The target was Nrp, a peptide synthetase from Nonomuraea; the sequence used may represent a single domain of it. The site spanned two helical stretches and their adjoining loops, and the binder was an antibody Fv.

Target sequence: MKAEYEKEADRTAALVEIWREVLSPQDLDENSDLFEAGGTSMQVLEIVGRVSEVMDVDVRLRQIFEHTTPKSLSVFLGASQLKSRR

Starting design: VH: EVQLVESGPALVKPTQTLTLTCSFSGFSLSTSDVAASWIRQPPGKALEWLALIMILTKNDYITYSSSLKTRLTISKDTSKSQVVLTMTNMDPVDTATYYCARIDDSDEPIGLGFDLWGRGTLVTVSS VL: QPVLTQPPSASGTPGQRVTISCSGSSSNNAVLIFSWYQQVPGTAPKLLIYGNTKRASGVPDRFSGSKSATSASLAISGLQSEDEADYYCAAAAFGEDILIVFGGGTKLTVL

This is the structural model for those sequences.
Amino acid sequence: MKAEYEKEADRTAALVEIWREVLSPQDLDENSDLFEAGGTSMQVLEIVGRVSEVMDVDVRLRQIFEHTTPKSLSVFLGASQLKSRR
Amino acid sequence: EVQLVESGPALVKPTQTLTLTCSFSGFSLSTSDVAASWIRQPPGKALEWLALIMILTKNDYITYSSSLKTRLTISKDTSKSQVVLTMTNMDPVDTATYYCARIDDSDEPIGLGFDLWGRGTLVTVSS
Amino acid sequence: QPVLTQPPSASGTPGQRVTISCSGSSSNNAVLIFSWYQQVPGTAPKLLIYGNTKRASGVPDRFSGSKSATSASLAISGLQSEDEADYYCAAAAFGEDILIVFGGGTKLTVL
């Protein structure tokens, strides 16, 4: 994971931006569930790609289905030893 | 060795509800990342996907074939390491071998291949 | 739900290269991720290719998969008599929900 995302607050803010870009409503926040916001499986696939690229981590599809808010995914990524994509 | 075994009735009458059970051996549904599907094959015909379950810690993710959605329910019984399919209002055209299969999502972000299949169980619906 | 179309049959002689096509319908705004299965008559299907191009464990490297837009292709090089089987493409279609669809199957005959 890139060094600029070691702090949970920075990681969460980046994930909120990914949610907003992919799902479109601009009033989404760190607690916004992607499916409650109307997210589709195509948009989940896009989130997988963007999180992996932005943070340089190997995120699996299952992990997005498990952690459906920016905050919950941020906490998971911080606790994990995910492989770098590099 | 991890194995899948389908079980259920060999013969059902039209209008009856079919219940099929897929038993997993060699691992536990409560501690393993498991995604599974039911697929059927009428004699001499193509494979047809029926349902998907991705087992998650909170709410499972479940989808169904669009044409059969109103007749299908997929569920789990973690205490028995089983995935269960029910199909209502059976008709002679539903005669097929029914397979359960595991979806490998452990080593590829979006792979979704059926890497392990049961032997299948033939269900005949006679008029 | 998308439709996958395969030729109903294909043939080749030992040593040749054979390709089997899988054409996706143009319904639309779903991302397709392909897999391929071999089915010997009287047995369950066996995974050959997943994630469009990746070989499953134990599958010889003479089997290869490719994707272009909404279509996929399975290539079998160095054809052997044991390759005589039915071959199915499948796709995970990422649209509203994840749906799975199989092609109609291709019967490969080795002459």
């Amino acid at each position: 994971m890139k060094a600029e995302y070691e702090k949970e607050a920075d990681r969460t803010a980046a994930l909120v931006e990914i949610w907003r870009e992919v799902l479109s409503p601009q009033d989404l926040d760190e607690n916004s569930d992607l499916f409650e916001a109307g997210g589709t499986s195509m948009q989940v696939l896009e989130i997988v790609g963007r999180v992996s690229e932005v943070m340089d981590v190997d995120v699996r599809l299952r992990q997005i289905f498990e952690h459906t808010t920016p905050k919950s995914l941020s906490v998971f990524l911080g606790a994990s030893q995910l492989k770098s994509r590099r | 060795e991890v194995q899948l075994v389908e079980s259920g009735p060999a013969l059902v009458k039209p209008t009856q509800t079919l219940t099929l059970t897929c038993s997993f051996s060699g691992f536990s549904l409560s501690t393993s990342d498991v995604a599974a599907s039911w697929i059927r094959q009428p004699p001499g015909k193509a494979l047809e996907w029926l349902a998907l379950i991705m087992i998650l810690t909170k709410n499972d993710y479940i989808t169904y074939s669009s044409s059969l959605k109103t007749r299908l329910t997929i569920s789990k019984d973690t205490s028995k390491s089983q995935v269960v399919l029910t199909m209502t209002n059976m008709d002679p055209v539903d005669t097929a071998t029914y397979y359960c299969a595991r979806i490998d999502d452990s080593d590829e972000p979006i792979g979704l291949g059926f890497d392990l299949w049961g032997r299948g169980t033939l269900v005949t619906v006679s008029s | 739900q998308p439709v996958l179309t395969q030729p109903p049959s294909a043939s080749g002689t030992p040593g040749q290269r054979v390709t089997i096509s899988c054409s996706g319908s143009s319904s639309n705004n779903a991302v397709l991720i392909f897999s391929w299965y071999q089915q010997v008559p009287g047995t369950a299907p066996k995974l050959l290719i997943y994630g469009n191009t990746k070989r499953a464990s134990g599958v010889p490297d003479r089997f290869s998969g490719s994707k272009s837009a909404t279509s996929a292709s399975l290539a079998i090089s160095g054809l052997q008599s044991e390759d005589e089987a039915d071959y199915y493409c499948a796709a995970a279609a990422f649209g509203e929900d994840i749906l799975i669809v199989f092609g109609g199957g291709t019967k490969l005959t080795v002459l």

Residues are numbered sequentially along each chain, not by an antibody numbering scheme. The site's helical residues were Ser41, Met42, Leu45, Leu61, Arg62, Phe65 and Glu66, and its loop residues were Thr40, Val59 and Arg60.

All structures and binding changes were computed, not measured in the lab. Each variant was built on and compared with the incumbent, the best design up to that point.

## Variant 1: CDR-H1

Heavy-chain valine 34, whose backbone hydrogen-bonded to target Arg62, was changed to glutamate. The variant was predicted to perform like the incumbent and was not kept. Glu34 made the same bond and no salt bridge, suggesting that the backbone mattered more here than the side chain.

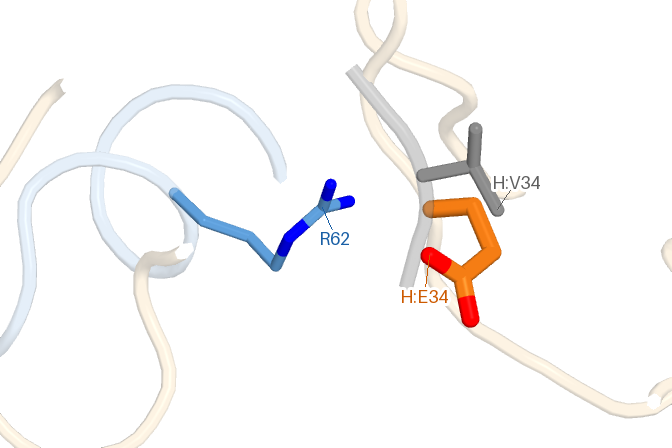
Heavy-chain valine 34 to glutamate beside target Arg62, with the old side chain gray, the new one orange and the target blue. Here and below, any dashes link polar atoms that lie close in one sampled model; the description keeps to bonds found in a majority of the models.

## Variant 2: CDR-H2 and CDR-L3

This variant paired heavy-chain tyrosine 61 to glycine with light-chain phenylalanine 94 to serine. The tyrosine had rested against target Phe65, and the phenylalanine against Ser41, Leu45 and Leu61. In silico, affinity fell far below the incumbent's. No reliable complex emerged. Removing two rings probably stripped away hydrophobic packing, though their separate effects were unknown.

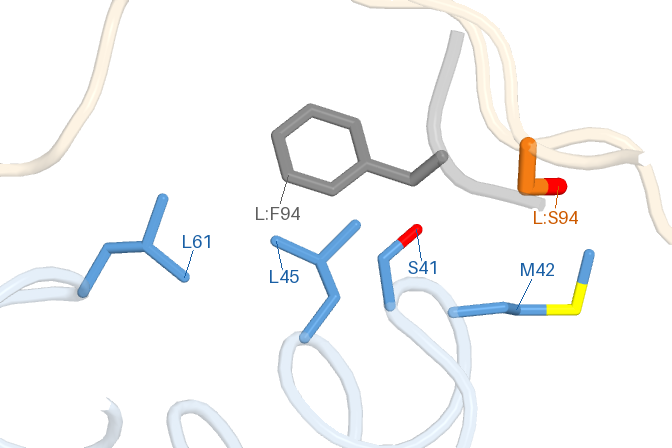
Light-chain phenylalanine 94 to serine, laid onto the earlier pose, with target Ser41, Met42, Leu45 and Leu61.

## Variant 3: CDR-L3

Light-chain glycine 95, which made backbone hydrogen bonds with target Ser41 and Met42, became proline. The variant was expected to lose much of its affinity, and its placement on the target was uncertain. Proline lacks an amide hydrogen and cannot adopt many of glycine's conformations, so it likely disrupted this backbone pairing.

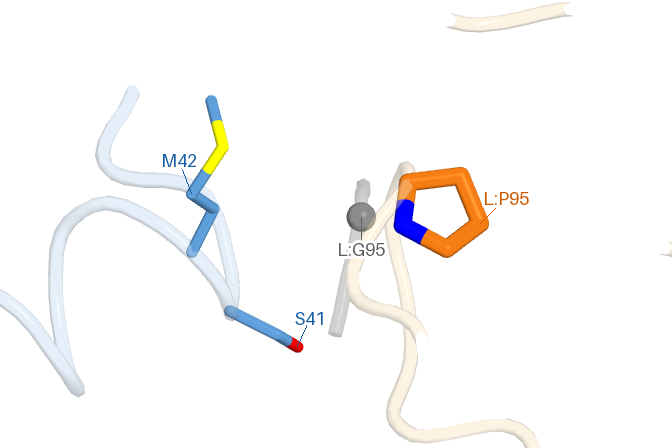
Light-chain glycine 95 to proline, with target Ser41 and Met42.

## Variant 4: CDR-H3 and CDR-L3

Heavy-chain isoleucine 110 to valine was combined with light-chain aspartate 97 to serine. The isoleucine had touched target Leu45, and the aspartate had a backbone hydrogen bond to Ser41. The pair yielded a tighter predicted binder, which became the incumbent. Val110 reached both target Leu45 and Leu61, while Ser97 kept the bond. The shorter side chain may have seated better against the leucines, but neither substitution was tested alone.

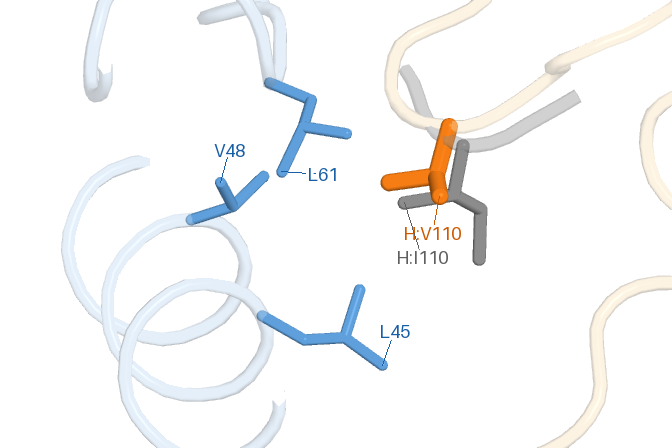
Heavy-chain isoleucine 110 to valine, with target Leu45, Val48 and Leu61.

## Variant 5: CDR-H2, CDR-H3 and CDR-L3

The substitutions were heavy-chain tyrosine 61 to aspartate, aspartate 105 to lysine and valine 110 to threonine, plus light-chain phenylalanine 94 to tyrosine. In order, the old residues had contacted target Phe65; Arg62, through a salt bridge; Leu45 and Leu61; and Ser41 with both leucines. The variant was predicted to underperform the incumbent badly, and no dependable pose was found. Three hydrophobic contacts became more polar and a positive charge replaced the arginine's partner; any of these could have contributed.

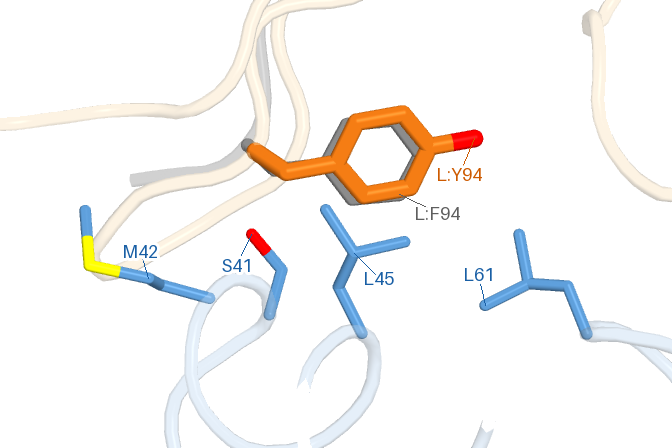
Light-chain phenylalanine 94 to tyrosine, laid onto the earlier pose, with target Ser41, Met42, Leu45 and Leu61.

## Variant 6: CDR-L3

Light-chain phenylalanine 94, nestled against target Ser41, Leu45 and Leu61, was changed to tryptophan alone. Computed affinity declined sharply relative to the incumbent, and the complex could not be modelled with confidence. Together with the serine and tyrosine variants, which carried other substitutions, this suggested a snug nonpolar space suited to phenylalanine's size and shape.

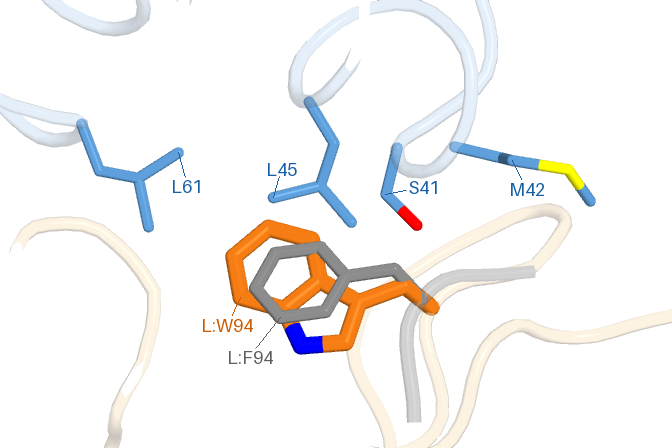
Light-chain phenylalanine 94 to tryptophan, with target Ser41, Met42, Leu45 and Leu61.

## Variant 7: CDR-H3

Heavy-chain leucine 112, which lay against target Leu61, became methionine. The variant was predicted to gain affinity and took over as the incumbent. Met112 only grazed Leu61, but heavy-chain Ser30 gained a backbone hydrogen bond to target Arg62. The local contact did not explain the gain; the flexible methionine may have let the loops settle differently.

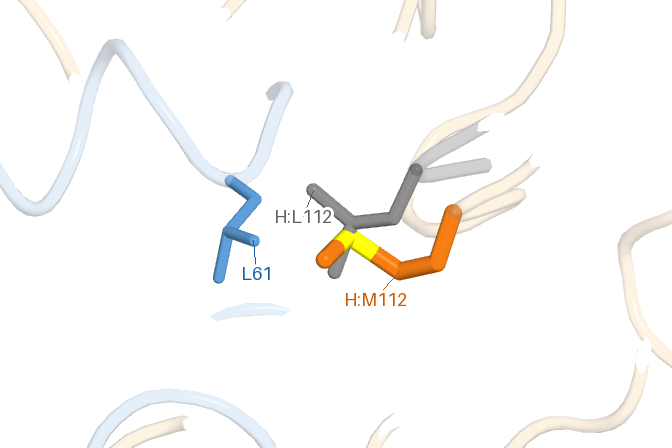
Heavy-chain leucine 112 to methionine, with target Leu61.

## Variant 8: CDR-H3

Heavy-chain glycine 111, which had no consistent target contact, was changed to proline. This yielded a tighter modelled binder and was carried forward. Pro111 also stayed clear of the target, but heavy-chain contacts shifted around it. Asp33 traded packing on target Arg60 for packing and a salt bridge with Arg62, Asp105 gained a backbone hydrogen bond to Arg60, and Ser30 lost its bond to Arg62. Proline may have helped indirectly by shaping the loop.

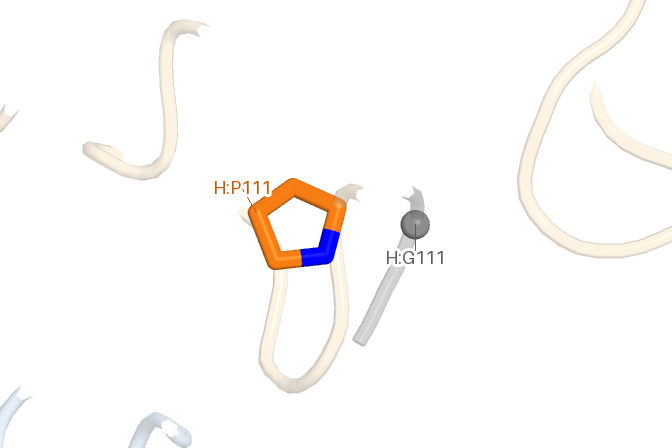
Heavy-chain glycine 111 to proline, with no target residue near enough to draw.

## Variant 9: CDR-H1, CDR-L2 and CDR-L3

Heavy-chain serine 30 to alanine and alanine 35 to serine came with light-chain asparagine 52 to aspartate and serine 97 to aspartate, a reversion. Only Ser97 had a steady contact, its backbone hydrogen bond to target Ser41. The variant was predicted to outperform the incumbent and replaced it. Asp97 kept that bond, Ser35 brushed target Arg62, and the other two remained out of contact. These small differences did not account for the improvement.

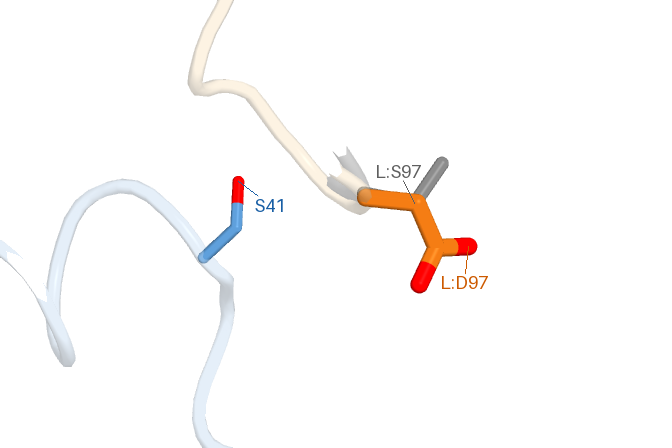
Light-chain serine 97 to aspartate, with target Ser41.

## Variant 10: CDR-H3 and CDR-L1

Heavy-chain proline 109 to alanine accompanied light-chain asparagine 29 to tyrosine. The proline had shared a backbone hydrogen bond with target Leu61, and the asparagine had leaned on Met42. In silico, affinity was on par with the incumbent, which stayed. Ala109 preserved the bond, which evidently did not need the proline ring. Tyr29 hardly reached Met42, and heavy-chain Val34 lost its bond to target Arg62, at no clear net cost.

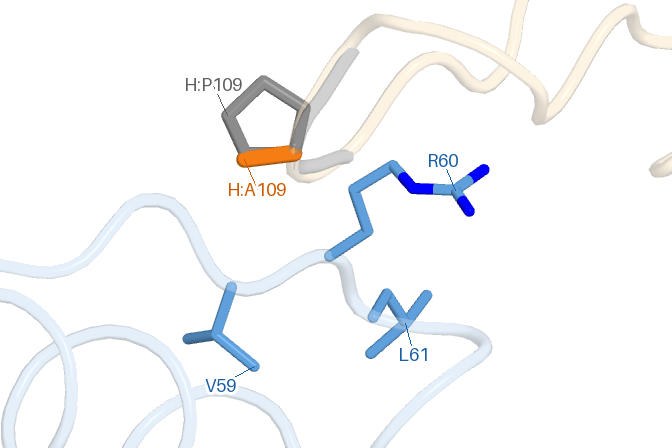
Heavy-chain proline 109 to alanine, with target Val59, Arg60 and Leu61.

## Variant 11: CDR-H3 and CDR-L1

This variant combined heavy-chain proline 111 to glycine, a reversion, with light-chain valine 31 to threonine. The proline had no steady contact, while the valine had covered target Met42 and Leu45. Affinity was expected to stay about the same, and the incumbent remained. Thr31 held only Leu45. In the heavy chain, Asp105 gained a salt bridge to target Arg60, while Asp33 lost its bridge to Arg62 and Ser106 its backbone bond to Arg60. These shifts may have offset each other, and proline's earlier benefit may have depended on context.

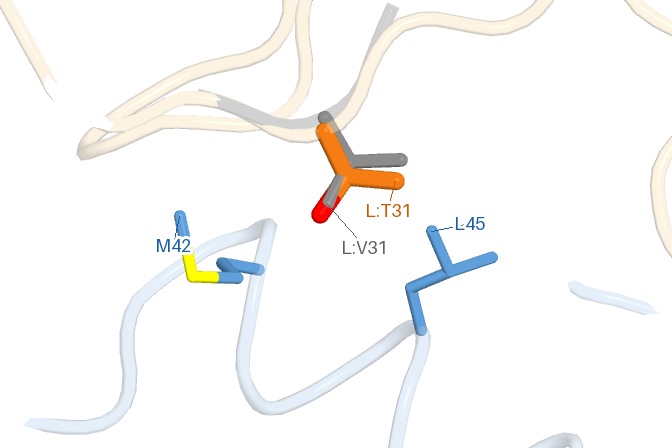
Light-chain valine 31 to threonine, with target Met42 and Leu45.

## Variant 12: CDR-H2, CDR-H3, CDR-L1 and CDR-L3

Heavy-chain leucine 56 to tryptophan and aspartate 105 to alanine were joined by light-chain asparagine 29 to lysine and isoleucine 98 to threonine. Leu56 had touched target Arg62, Phe65 and Glu66, and Asp105 had bonded to Arg60 and formed a salt bridge with Arg62. Asn29 had met target Met42, and Ile98 Phe65. The set yielded a far looser predicted binder, without a trustworthy pose. Losing the salt bridge and disturbing the packing around Phe65 were plausible causes that could not be separated.

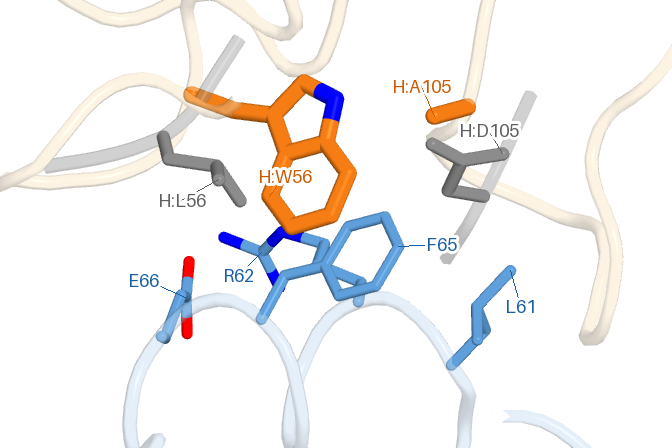
Heavy-chain leucine 56 to tryptophan and aspartate 105 to alanine, with target Leu61, Arg62, Phe65 and Glu66.

## Variant 13: CDR-H1 and CDR-H2

Four heavy-chain residues changed: valine 34 to tyrosine, methionine 54 to glutamine, isoleucine 55 to glutamine and leucine 56 to histidine. Val34 and Ile55 had backbone bonds to target Arg62; Met54 and Leu56 had packed against Arg62 and Phe65, and Leu56 also against Glu66. The variant was predicted to fall far short of the incumbent.

Gln55 kept its bond, but Tyr34 only skimmed Arg62, and Gln54 and His56 retained just Phe65. Heavy-chain Asp33 lost its packing and salt bridge with Arg62, and Thr57 its backbone bond to Glu66. New contacts from heavy-chain Ser32 to both target residues apparently did not make up for the looser enclosure of Arg62.

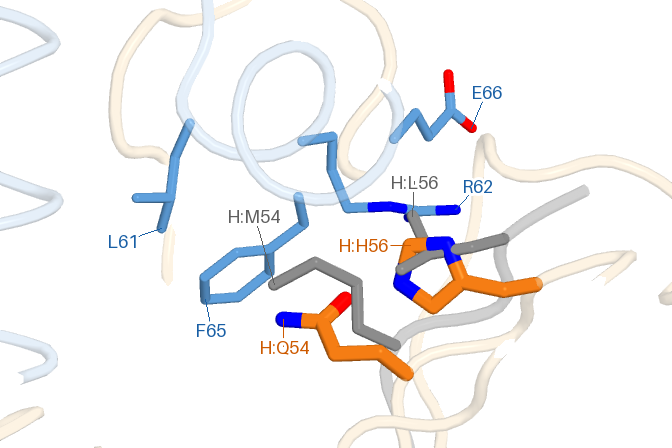
Heavy-chain leucine 56 to histidine and methionine 54 to glutamine, with target Leu61, Arg62, Phe65 and Glu66.

## Variant 14: CDR-H2

Heavy-chain threonine 57, hydrogen-bonded to target Glu66 through both backbone and side chain, became glutamate. Computed affinity matched the incumbent's, so the substitution was set aside. Glu57 kept the backbone bond and packed against Glu66, which may have balanced the lost side-chain bond and the nearby like charge.

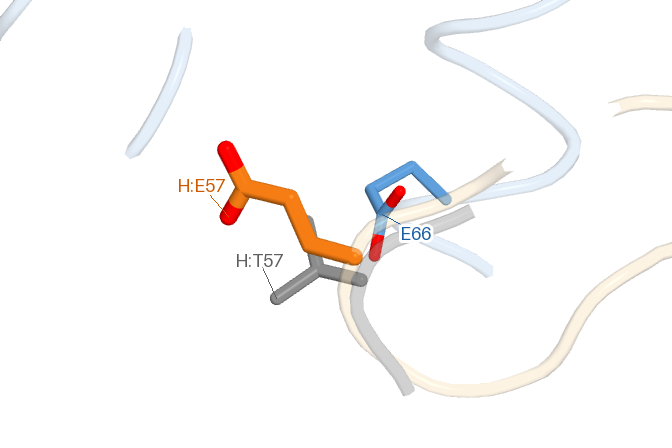
Heavy-chain threonine 57 to glutamate, with target Glu66.

## Variant 15: CDR-L3

Light-chain glutamate 96, whose backbone paired with that of target Ser41, was shortened to aspartate. The variant was expected to keep the incumbent's affinity and was not adopted. Asp96 preserved both the bond and the charge, so side-chain length seemed to matter little.

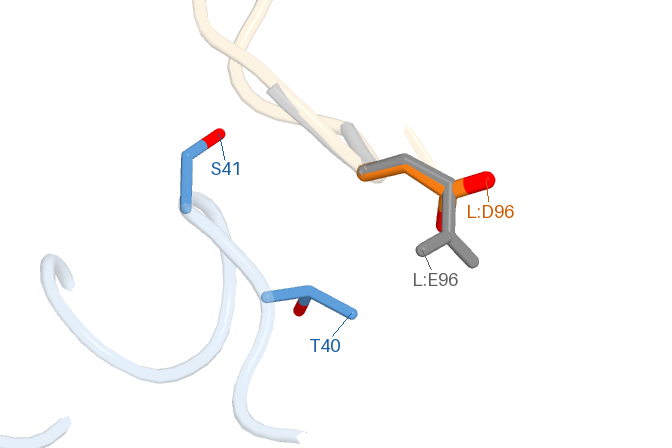
Light-chain glutamate 96 to aspartate, with target Thr40 and Ser41.

## Variant 16: CDR-H1, CDR-H3 and CDR-L1

Heavy-chain aspartate 33 to arginine and proline 109 to tyrosine came with light-chain alanine 30 to glycine and valine 31 to alanine. Asp33 had formed salt bridges with target Arg60 and Arg62, and Pro109 a backbone bond with Leu61. Ala30 had grazed target Met42, and Val31 had covered Met42 and Leu45. Together the substitutions yielded a looser modelled binder.

Arg33 still touched Arg62 but made neither bridge, Gly30 lost contact, and Ala31 kept only Met42. Tyr109 retained its bond and reached target Val48. Heavy-chain Asp105 lost its backbone bond to Arg60, while light-chain Ile98 gained one to Ser41. Charge reversal beside two arginines was a likely cause, though it was not isolated.

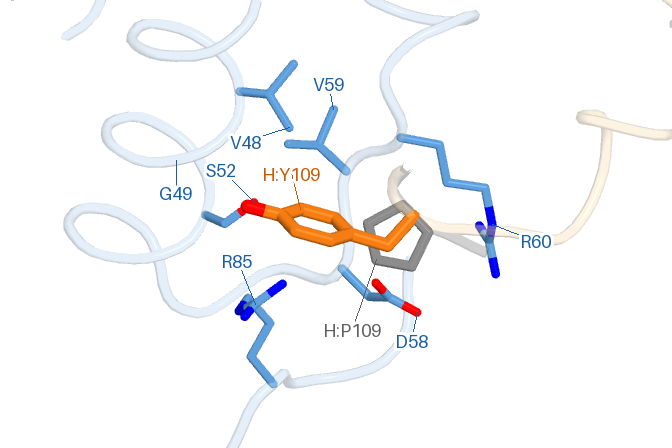
Heavy-chain proline 109 to tyrosine, with target residues including Val48, Val59 and Arg60.

## Variant 17: CDR-L1

Light-chain valine 31, in contact with target Met42 and Leu45, was changed to methionine. The variant was predicted to perform like the incumbent, which was retained. Met31 touched only Leu45, as threonine had, suggesting that this position's contact with Met42 was dispensable.

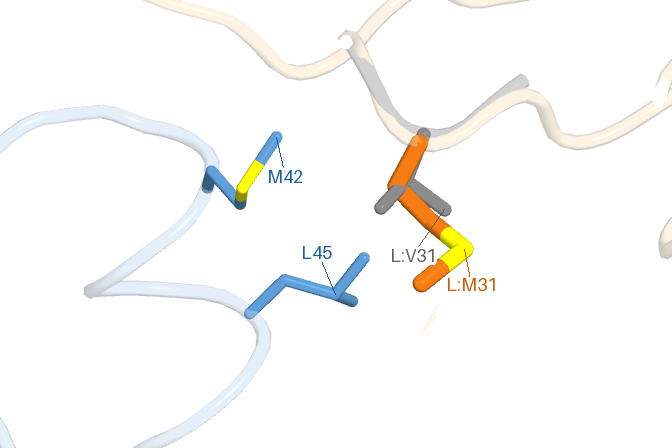
Light-chain valine 31 to methionine, with target Met42 and Leu45.

## Variant 18: CDR-H2

Heavy-chain leucine 56, which sat against target Arg62, Phe65 and Glu66, became aspartate. In silico, affinity declined relative to the incumbent. Asp56 touched only Glu66. Heavy-chain Thr57 lost both hydrogen bonds to Glu66, and Asp33 lost its Arg62 salt bridge and ended up near Glu66's like charge. Read alongside the tryptophan and histidine variants, this suggested that the position needed a medium-sized aliphatic side chain.

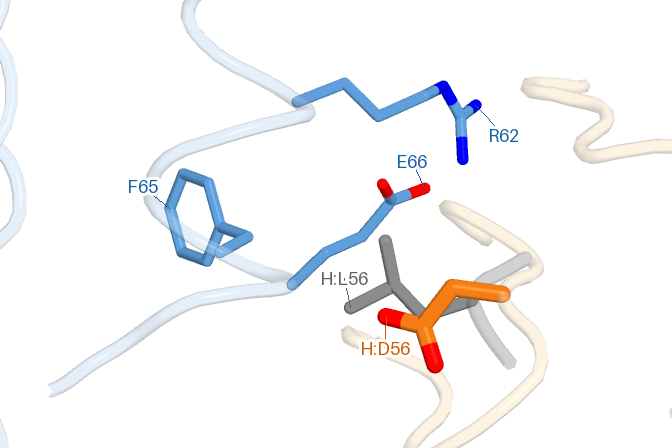
Heavy-chain leucine 56 to aspartate, with target Arg62, Phe65 and Glu66.

## The final design

Variant 9 was the best overall, with a confidently modelled interface and far better predicted binding than the starting design. It carried heavy-chain serine 30 to alanine, alanine 35 to serine, isoleucine 110 to valine, glycine 111 to proline and leucine 112 to methionine, plus light-chain asparagine 52 to aspartate.

Final design: VH: EVQLVESGPALVKPTQTLTLTCSFSGFSLATSDVSASWIRQPPGKALEWLALIMILTKNDYITYSSSLKTRLTISKDTSKSQVVLTMTNMDPVDTATYYCARIDDSDEPVPMGFDLWGRGTLVTVSS VL: QPVLTQPPSASGTPGQRVTISCSGSSSNNAVLIFSWYQQVPGTAPKLLIYGDTKRASGVPDRFSGSKSATSASLAISGLQSEDEADYYCAAAAFGEDILIVFGGGTKLTVL

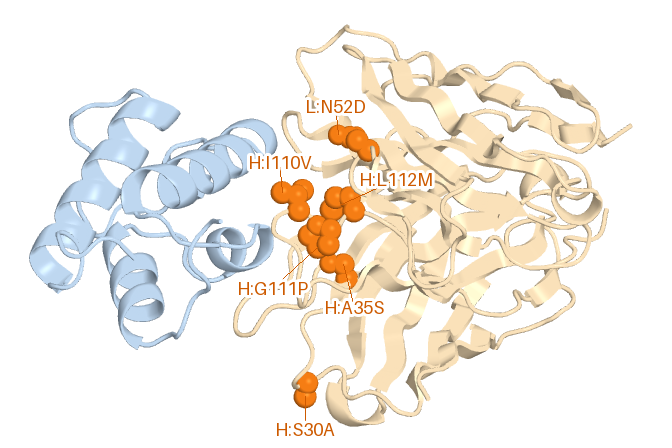
The final complex, with the target pale blue, the binder pale orange and side chains that differ from the start as orange spheres.

## What the target wanted

The predictions favored nonpolar cover for two patches. Target Leu45 and Leu61 took light-chain Phe94, with heavy-chain Val110 alongside on Leu45. Target Phe65 was surrounded by heavy-chain Met54, Leu56 and Tyr61 and light-chain Ile98. Of these, only Phe94 and Leu56 were shown to matter by single substitutions.

They also favored acidic heavy-chain Asp33 and Asp105 facing target Arg60 and Arg62, although that evidence came from combined substitutions. Backbone hydrogen bonds tied light-chain positions 95 to 97 to target Ser41, heavy-chain 109 to Leu61, and heavy-chain 57 to Glu66. Heavy-chain 34, 57 and 109 and light-chain 31 and 96 tolerated some variation. Predicted gains came from changes at the edge of these contacts, including heavy-chain Met112 and Pro111.

The predictions disfavored proline in place of light-chain Gly95, a larger ring at light-chain 94 and an acid at heavy-chain 56. Less certainly, they argued against positive charges facing the target's arginines and against polar replacements across either hydrophobic patch.